The target here is an LpdD-like chaperone-like domain-containing protein from Bacillota; the chain shown may be one domain of it.

Target sequence: MREEIVFTCGEGRLGIQVQAILTGDGVAVFLTGGEKPHVGGVAMSVPRHPRTASGQRPQTWVTPRSGHRDSDVATLVAEQLCRETGCCAAVIAGIHIDRASRQEIDALVQNSLEAARLLADRIKQIVEIEHA

The binder is a 71-residue minibinder whose two helices, joined by a short turn, both face the target.

Starting design: MEIGEMEAELEKLAASMEILRVEFRAVMELLREGKITDKEFDKLAGGKYKEFKKPHKEYKRVSRELERALQ

A model of the two together, with the target as the first chain:
Amino acid sequence: MREEIVFTCGEGRLGIQVQAILTGDGVAVFLTGGEKPHVGGVAMSVPRHPRTASGQRPQTWVTPRSGHRDSDVATLVAEQLCRETGCCAAVIAGIHIDRASRQEIDALVQNSLEAARLLADRIKQIVEIEHA
Amino acid sequence: MEIGEMEAELEKLAASMEILRVEFRAVMELLREGKITDKEFDKLAGGKYKEFKKPHKEYKRVSRELERALQ
């Protein structure tokens, strides 16, 4: 299985674009947003137990490159995807708005979390239909 | 249900599920080709997913019953 998933969550300068490649048991995700897409933070989450995916906190590795927020977003999204889908999740986040207000930062985080929820739902649908 | 009936039911369910898989893949292809929006995809694919759940659940039930009968 190899499926490409692309969509946007949020509007305008606060939009978060998702570009993901779903494989047999894993997903690679690039989250970009704001004025200057980049490779900011990277996280990878794996299930702690092979037979139980949901409900357990996954094991996560984080490699920051530019700032705390990209690494935090990558971590939150990777863990959510892993918890909800049982997939290994590798997430790159690169979200930048010059001189962002607190309200704009909160919106970007919320849009990133909503993007993770929507992506997890689509992954679950694809996996259930293809593997049934 | 007898073994022959379970086997026939599994064939019908598998055929229904395969039709829905093909339709779901077609919706994915339309999105990839840019012929539908993300919102249109969510509606169409979500609909196919909802239709798939019932025959899939029934397939699993009958499959388990058949395995027990064949032991």
């Amino acid at each position: 299985m190899r499926e490409e998933i692309v969509f946007t969550c949020g509007e305008g300068r606060l939009g978060i674009q998702v570009q993901a490649i779903l494989t047999g048991d894993g997903v690679a995700v690039f989250l970009t947003g704001g004025e200057k897409p980049h490779v900011g933070g990277v996280a990878m989450s794996v299930p702690r137990h092979p037979r139980t995916a949901s409900g357990q906190r996954p094991q996560t590795w984080v490699t920051p490159r530019s700032g705390h927020r990209d690494s935090d977003v990558a971590t939150l999204v990777a863990e959510q995807l892993c918890r909800e889908t049982g997939c290994c999740a590798a997430v790159i986040a690169g979200i930048h708005i010059d001189r962002a207000s607190r309200q704009e930062i909160d919106a970007l985080v919320q849009n990133s979390l909503e993007a993770a929820r929507l992506l997890a739902d689509r992954i679950k649908q694809i996996v259930e239909i293809e593997h049934a | 249900m007898e073994i022959g009936e379970m086997e026939a039911e599994l064939e019908k369910l598998a055929a229904s599920m395969e039709i829905l898989r093909v339709e779901f893949r077609a919706v994915m292809e339309l999105l990839r080709e840019g012929k539908i929006t993300d919102k249109e995809f969510d509606k169409l694919a979500g609909g196919k997913y909802k239709e798939f759940k019932k025959p899939h659940k029934e397939y699993k039930r009958v499959s388990r019953e058949l395995e027990r009968a064949l032991q």

The structures are all computed, and so are the verdicts on binding: no measured affinity stands behind them, only prediction.

The starting design sits on the last helix of the target, roughly R122 to E130, and reaches over to the strand near its start, E3 to T8. This surface is mixed. I126 and I129 offer greasy ground, A132 lies just past the helix, and around them stand the acids E3, E4, E128 and E130 and the bases R122 and K124.

From the binder's helix 1, M17 touches A132, F24 lies over Q125, I126 and I129, and M28 rests on I126. R21 hydrogen-bonds to the backbone of I129 and A132, while R25 pairs with E130 and R32 with E3. From the binder's helix 2, F41 and D42 meet R122, Y49 and F52 lean on the helix around E128 and I129, and H56 hydrogen-bonds to E128. Each variant below changes the running best design, called the template.

## Variant 1: L31->H

The substitution L31->H, near the end of the binder's helix 1, is predicted to boost binding, and the variant becomes the template. In the starting design L31 only grazes the target's R122. H31 does little more, touching R122 and V6 lightly. The clearer change is nearby, where the binder's D38 now hydrogen-bonds to the backbone of T8. Histidine is more polar than leucine and may suit this partly exposed edge better, but its own contacts are too slight to explain the gain.

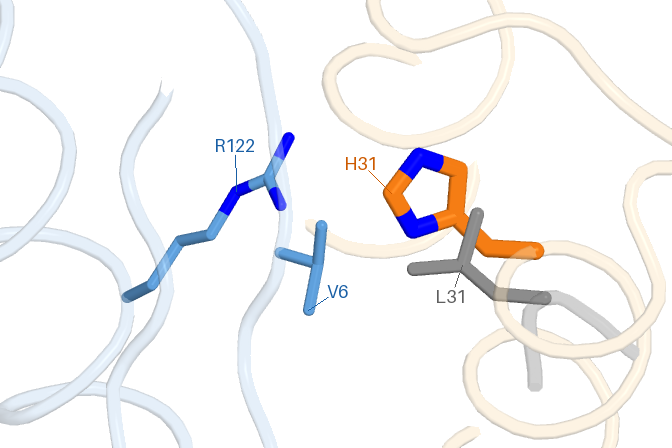
Close-up of L31->H in the binder, with the old side chain in gray, the new one in orange, and target residues V6 and R122 in blue. The close-ups each come from a single predicted structure, whose polar contacts are dashed; the text counts only contacts that most of the models share.

## Variant 2: Y49->F

Y49->F, in the middle of the binder's helix 2, gives a poorer predicted binder, so the template stays. Y49 lies against the target's Q125, E128 and I129 and also hydrogen-bonds to E128. F49 keeps all three neighbors but has no hydroxyl, and the hydrogen bond disappears. The two side chains are otherwise nearly the same, so the lost polar contact is the likely reason.

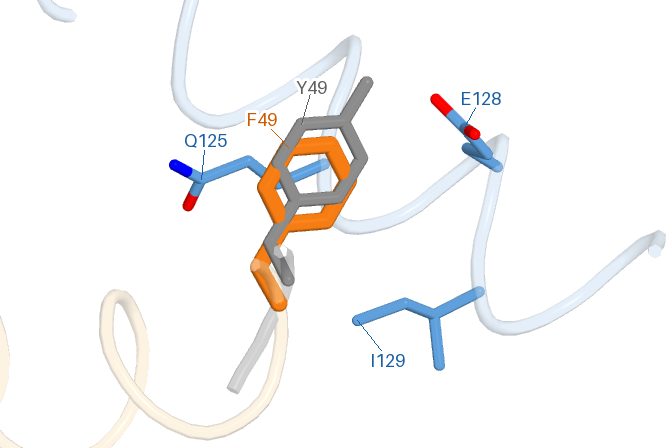
Close-up of Y49->F in the binder, with target residues Q125, E128 and I129.

## Variant 3: F52->L

With F52->L, one helical turn further along the binder's helix 2, the variant is a far poorer predicted binder. The template is kept. F52 sets its ring against the target's I129 and A132. For L52 the model finds no placement it can trust, so there are no new contacts to compare. Leucine is still greasy but smaller and not aromatic, and it may fill this spot less well.

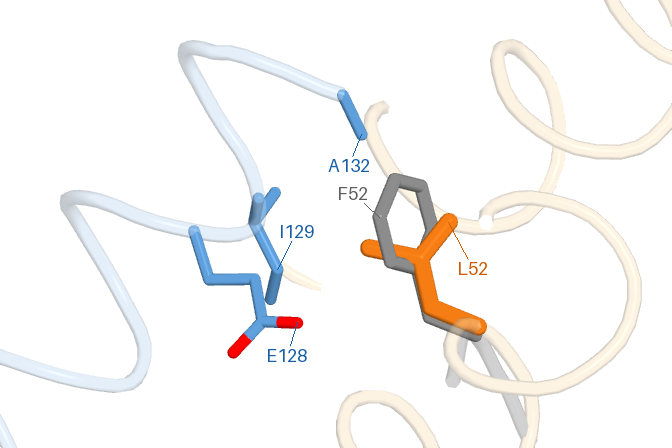
Close-up of F52->L in the binder, with target residues E128, I129 and A132.

## Variant 4: M28->R

M28->R, in the binder's helix 1, is predicted to boost binding and is carried forward. M28 meets only I126 of the target. R28 still lies along I126 and adds salt bridges to E3 and E130. There are costs: M17 leaves A132, R21 loses its hydrogen bond to the A132 backbone, and R25 gives up its pairing with E130. In return F24 reaches E130 and Y49 reaches K124. A positive charge between two target acids is a reasonable explanation for the net gain.

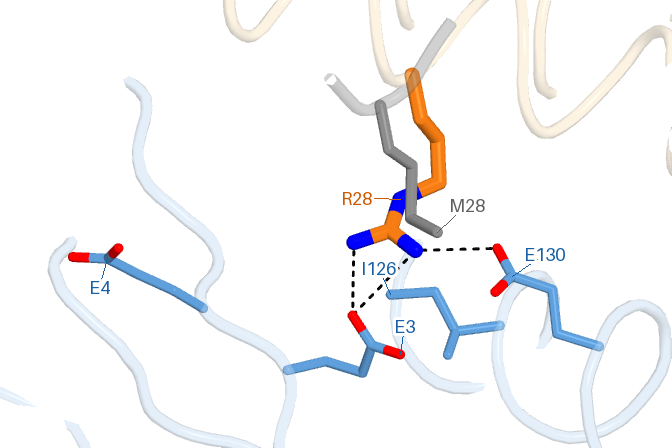
Close-up of M28->R in the binder, with target residues E3, E4, I126 and E130.

## Variant 5: R21->Y

Substituting R21->Y, toward the front of the binder's helix 1, is predicted to diminish binding by a large margin, and the template does not change. R21 rests on the target's I129 and hydrogen-bonds to that residue's backbone. The modelled complex with Y21 has no dependable pose, so its contacts cannot be read. Tyrosine is neutral and ring-shaped where arginine is long and charged, and it probably cannot stand in for it here.

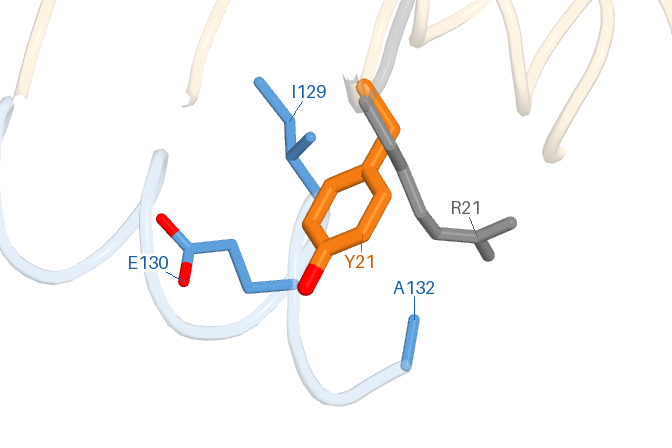
Close-up of R21->Y in the binder, with the variant laid onto the earlier design's pose and target residues I129, E130 and A132.

## Variant 6: F24->V

F24->V, one turn after R21 on the binder's helix 1, makes a far poorer predicted binder; the template stands. F24 covers a broad patch of the target, touching Q125, I126, I129 and E130. Once it is V24, the model no longer commits to a way of docking. Valine is greasy too, but much smaller, and it likely leaves much of that patch uncovered.

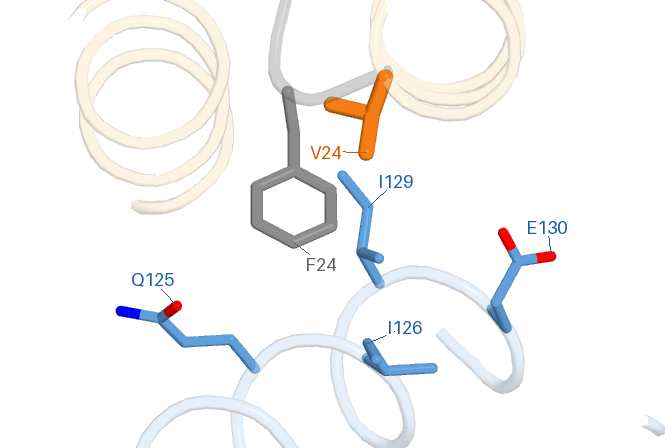
Close-up of F24->V in the binder, with target residues Q125, I126, I129 and E130.

## Variant 7: R28->K

R28->K returns to the position changed in variant 4. The result is a better predicted binder, and K28 enters the template. R28 pairs with the target's E3 and E130 and lies on I126. K28 keeps both salt bridges and rests against E3, though its contact with I126 is gone. The binder's R25 also regains its salt bridge with E130. Both side chains are positive, so the charge match holds either way; the recovered R25 pairing may account for the difference.

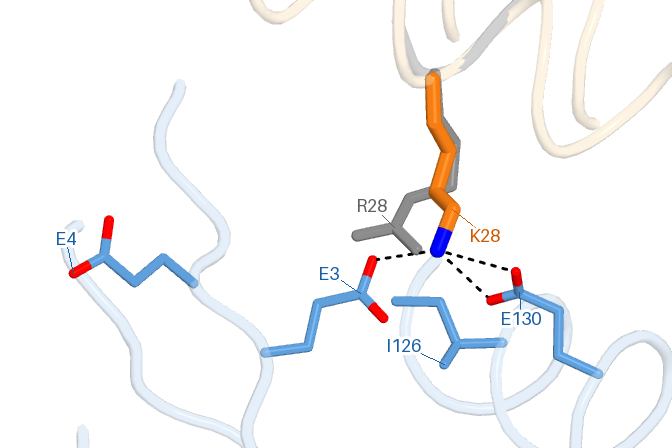
Close-up of R28->K in the binder, with target residues E3, E4, I126 and E130.

## Variant 8: F24->I with D38->L

Two substitutions come together here, F24->I in the binder's helix 1 and D38->L near the start of its helix 2. The pair is predicted to diminish binding greatly, and the template is retained. F24 touches the target's Q125, I126, I129 and E130, while D38 lies by F7 and hydrogen-bonds to the backbone of T8. Neither new side chain is placed with confidence. Leucine cannot make D38's hydrogen bond and isoleucine has no ring, but this variant alone cannot say which change does the damage.

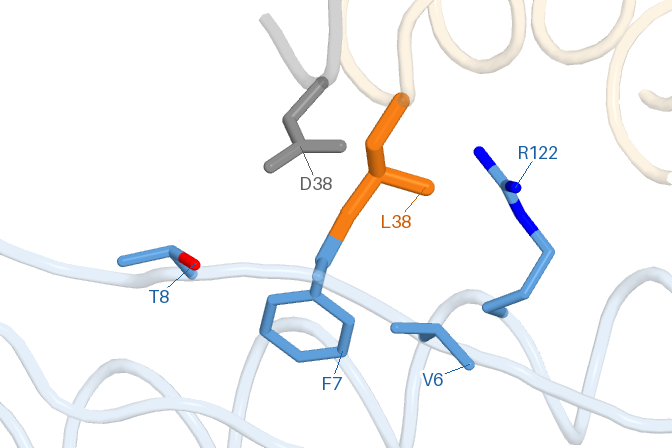
Close-up of D38->L in the binder, with target residues V6, F7, T8 and R122.

## Variant 9: F24->I

F24->I now appears alone, with D38 intact. This too is a far poorer predicted binder, and the template remains. The phenylalanine's contacts with Q125, I126, I129 and E130 on the target again give way to a complex the model cannot settle. So the change at F24 is enough by itself for a large predicted loss, and the share owed to D38->L stays unknown. Like valine, isoleucine is greasy but lacks the flat ring, which seems to be what this patch favors.

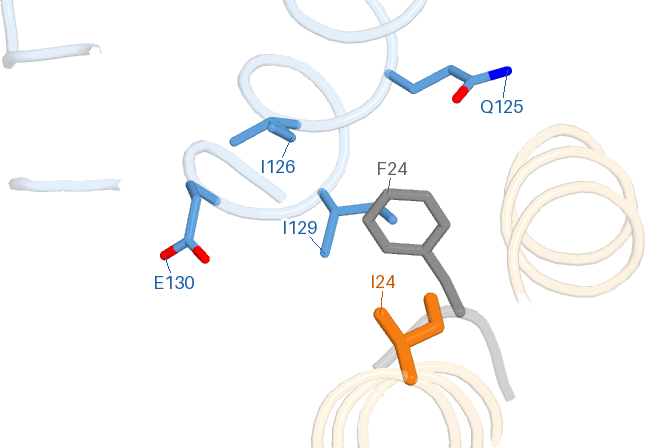
Close-up of F24->I in the binder, with target residues Q125, I126, I129 and E130.

## Variant 10: F52->N

At F52->N the greasy ring on the binder's helix 2 becomes a small polar side chain, and the variant is a poorer predicted binder. The template is unchanged. F52 lies against the target's E128 and I129; N52 keeps only I129. Y49 also loses its hydrogen bond to E128. Some contacts appear in exchange: K53 pairs with E128, H56 moves against E128, and R21 touches E130. They do not seem to make up for a polar group set on greasy I129.

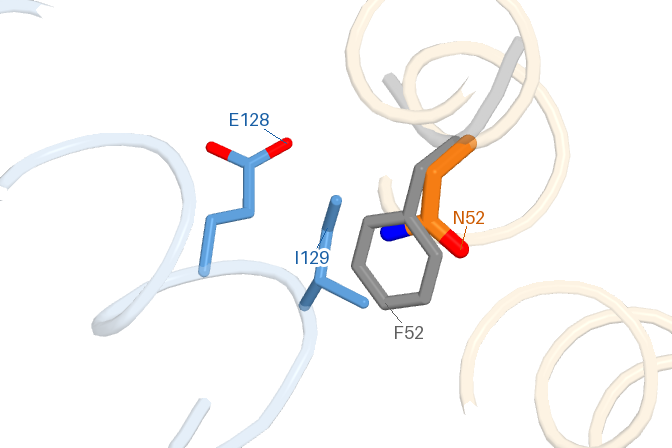
Close-up of F52->N in the binder, with target residues E128 and I129.

## Variant 11: F52->Y with H56->K

F52->Y and H56->K, neighbors one turn apart on the binder's helix 2, are made together. Predicted binding is about the same, and the template is not replaced. F52 touches the target's E128 and I129, while Y52 holds on to I129 alone. H56 only brushes E128 and A132, whereas K56 hydrogen-bonds to the backbone of E128. R21 also comes against E130. Tyrosine keeps an aromatic ring in place, which may be why little is lost, but the two effects cannot be separated.

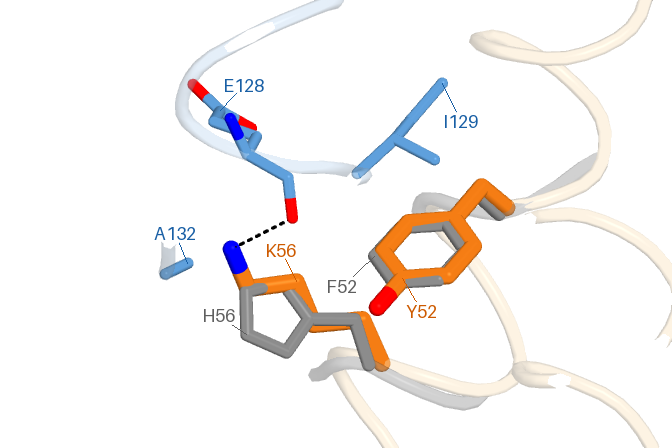
Close-up of F52->Y and H56->K in the binder, with target residues E128, I129 and A132.

## Variant 12: F52->W

F52->W puts the largest aromatic side chain at this position and yields a poorer predicted binder, leaving the template as it is. W52 keeps the contacts of F52 with the target's E128 and I129 and adds A132. Elsewhere, Y49 loses its touch on K124. By contacts alone the variant looks at least as good here, so they do not explain the result. Tryptophan's extra bulk may fit less comfortably, but that is only a guess.

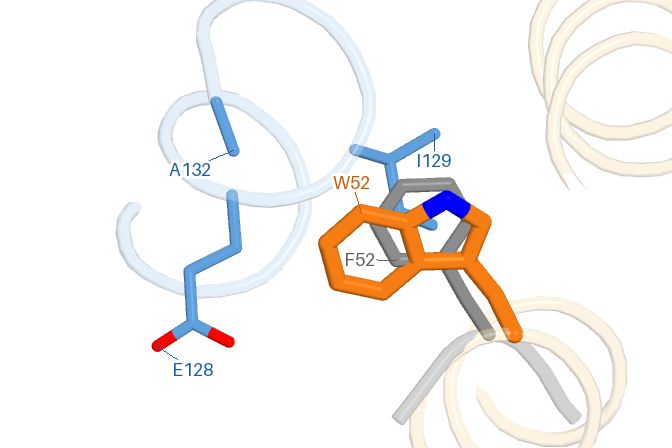
Close-up of F52->W in the binder, with target residues E128, I129 and A132.

## Variant 13: Y49->A

Y49->A trims the central tyrosine of the binder's helix 2 to a methyl group. It is predicted to diminish binding, and the template holds. Y49 touches the target's K124, Q125, E128 and I129 and hydrogen-bonds to E128. A49 reaches only Q125. The binder's K53 forms a salt bridge with E128, which replaces one polar link but not the lost ring. Losing both the ring and the hydroxyl plausibly explains the drop.

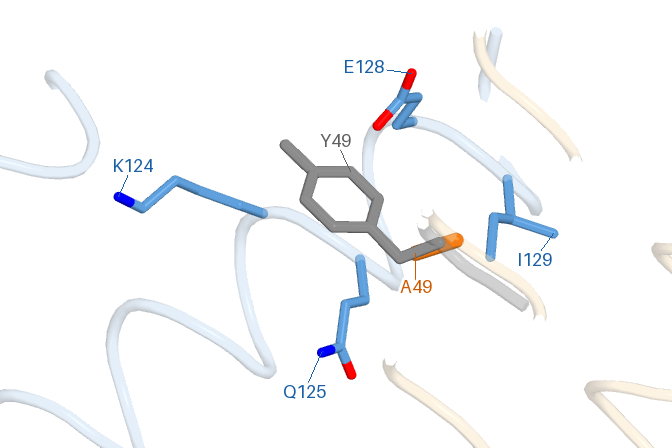
Close-up of Y49->A in the binder, with target residues K124, Q125, E128 and I129.

## Variant 14: F52->S

F52->S, again on the binder's helix 2, is a poorer predicted binder, and the template carries on. F52 lies on the target's E128 and I129, while S52 has just a faint contact with I129. H56 picks up a hydrogen bond to the backbone of E128. Serine is small and polar, so it probably gives I129 too little greasy cover, and the new bond nearby does not appear to compensate.

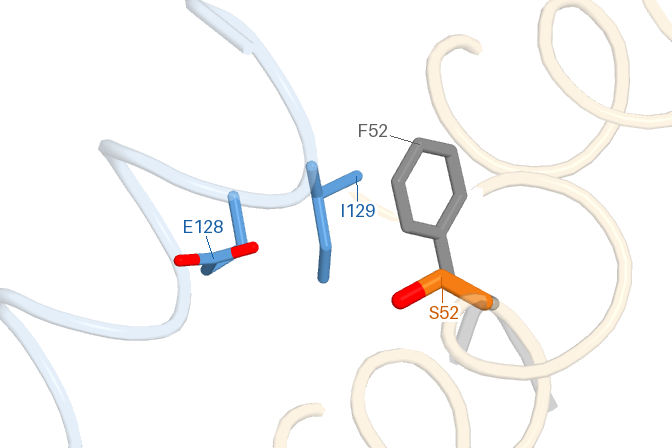
Close-up of F52->S in the binder, with target residues E128 and I129.

## Variant 15: K28->R with F41->Y

K28->R, on the binder's helix 1, is joined by F41->Y, on its helix 2. Together they are predicted to boost binding, and both enter the template. K28 pairs with the target's E3 and E130. R28 keeps E3, gives up E130, hydrogen-bonds to the backbone of E4 and settles on I126. Y41 stays against R122, just as F41 did. Around them, R21 regains its hydrogen bond to the A132 backbone, and F52 and H56 move onto A132, though F24 leaves E130, Y49 leaves K124 and F52 leaves E128. R28's added contacts may help, but the credit cannot be divided between the two changes.

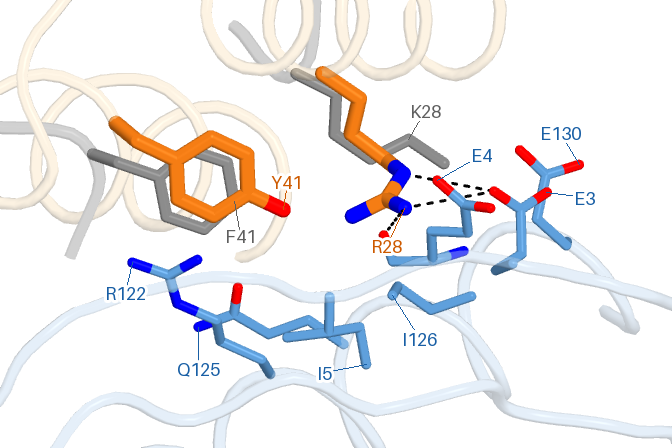
Close-up of K28->R and F41->Y in the binder, with target residues E3, E4, I5, R122, Q125, I126 and E130.

## Variant 16: A15->T

A15->T lies early in the binder's helix 1, and predicted binding comes out about the same. The template is not replaced. Neither A15 nor T15 has a lasting contact with the target. With nothing gained or lost at the interface, a flat result is unsurprising.

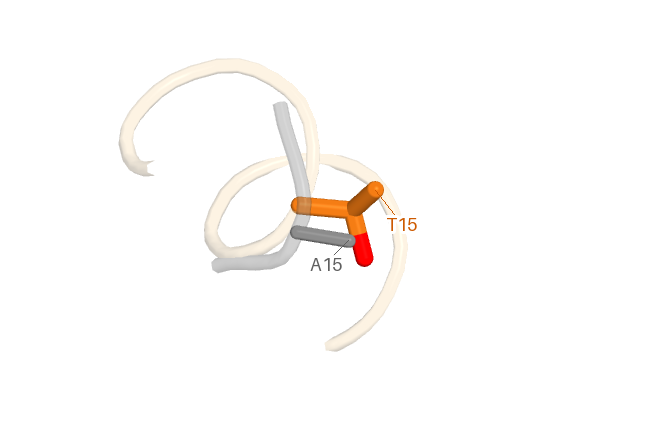
Close-up of A15->T in the binder, where no target residue is close enough to be drawn.

## Variant 17: R21->K with R28->K

R21->K and R28->K change two arginines on the binder's helix 1 to lysines. The variant is a poorer predicted binder, so both arginines stay in the template. R21 rests on the target's I129 and hydrogen-bonds to the backbone of I129 and A132; K21 keeps the first contact but neither hydrogen bond. R28 gives up its place on I126 and its bond to the E4 backbone, while K28 pairs with both E3 and E130. F24 also touches E130 again. Positive charge is kept at both sites, so the lost hydrogen bonds are the likelier cause, though the pair cannot be split.

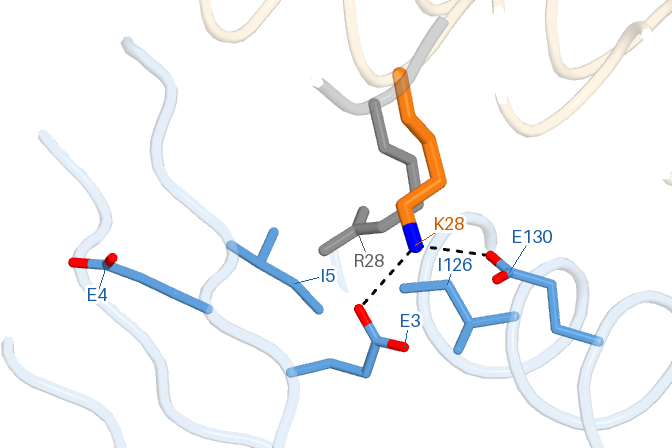
Close-up of R28->K in the binder, with target residues E3, E4, I5, I126 and E130.

## Variant 18: R28->L

R28->L removes the charge from this position in the binder's helix 1 and gives a far poorer predicted binder. The template keeps R28. That arginine pairs with the target's E3, hydrogen-bonds to the backbone of E4 and lies on I126. L28 retains only I126. A greasy side chain has nothing to offer the acids close by, which probably accounts for much of the loss.

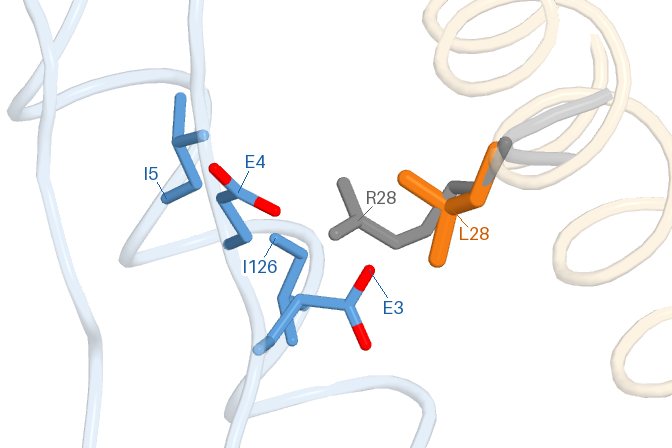
Close-up of R28->L in the binder, with target residues E3, E4, I5 and I126.

## Variant 19: D42->S

D42->S, near the start of the binder's helix 2, leaves predicted binding about the same, and the template is not replaced. D42 forms a salt bridge with the target's R122, while S42 makes only a glancing contact with it. Losing a charge pair might be expected to cost more. Y41 also lies against R122 in the template and may soften the loss, but the contacts do not settle it.

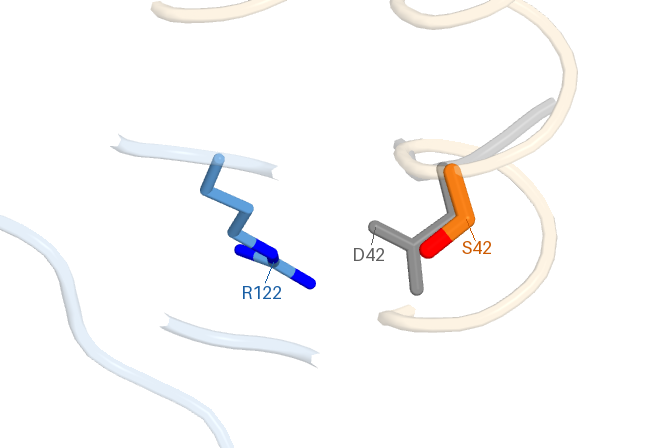
Close-up of D42->S in the binder, with target residue R122.

## The final design

The best design is the template that came out of variant 15. It differs from the start by L31->H, M28->R and F41->Y, and is predicted to bind far better than the starting design.

Final design: MEIGEMEAELEKLAASMEILRVEFRAVRELHREGKITDKEYDKLAGGKYKEFKKPHKEYKRVSRELERALQ

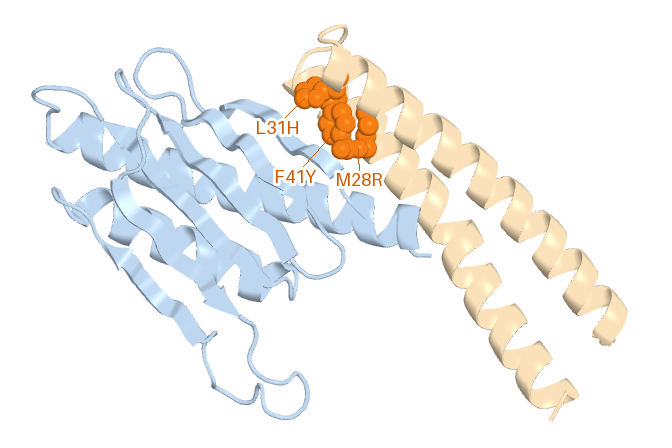
The whole final complex, with the target in pale blue, the binder in pale orange, and the side chains that differ from the start as orange spheres.

## What this target wants from a binder

The predictions favor a binder that covers the greasy face of the target's last helix with aromatic rings and meets the acids around it with positive charge.

Position 24 on the binder wants phenylalanine over I126 and I129; valine and isoleucine both cost a great deal. Position 52 also favors a ring. Leucine does worst there, asparagine, serine and tryptophan are poorer, and tyrosine holds level, though only alongside H56->K. Position 49 wants tyrosine, whose ring and hydroxyl both seem to count, since phenylalanine and alanine each fall short.

Position 28 wants a positive side chain near E3, E4 and E130. Arginine improves on methionine, and leucine is far poorer. Lysine also serves, and the choice between it and arginine remains open because later comparisons changed a second residue as well. Position 21 favors arginine, which reaches the backbone near the end of the target's helix. Tyrosine is a poor substitute, and lysine is doubtful, having been tried only with a second change.

Some positions are more forgiving or less certain. Histidine is favored over leucine at 31, for reasons the contacts barely show. Tyrosine at 41 belongs to a better pair but is unproven alone. D42 can become serine, and A15 threonine, with little predicted change. D38 makes a useful-looking hydrogen bond to T8, but its worth was never isolated.

What to avoid, then, is shrinking the rings at 24 and 49, putting small polar groups or leucine at 52, and removing the positive charge at 28.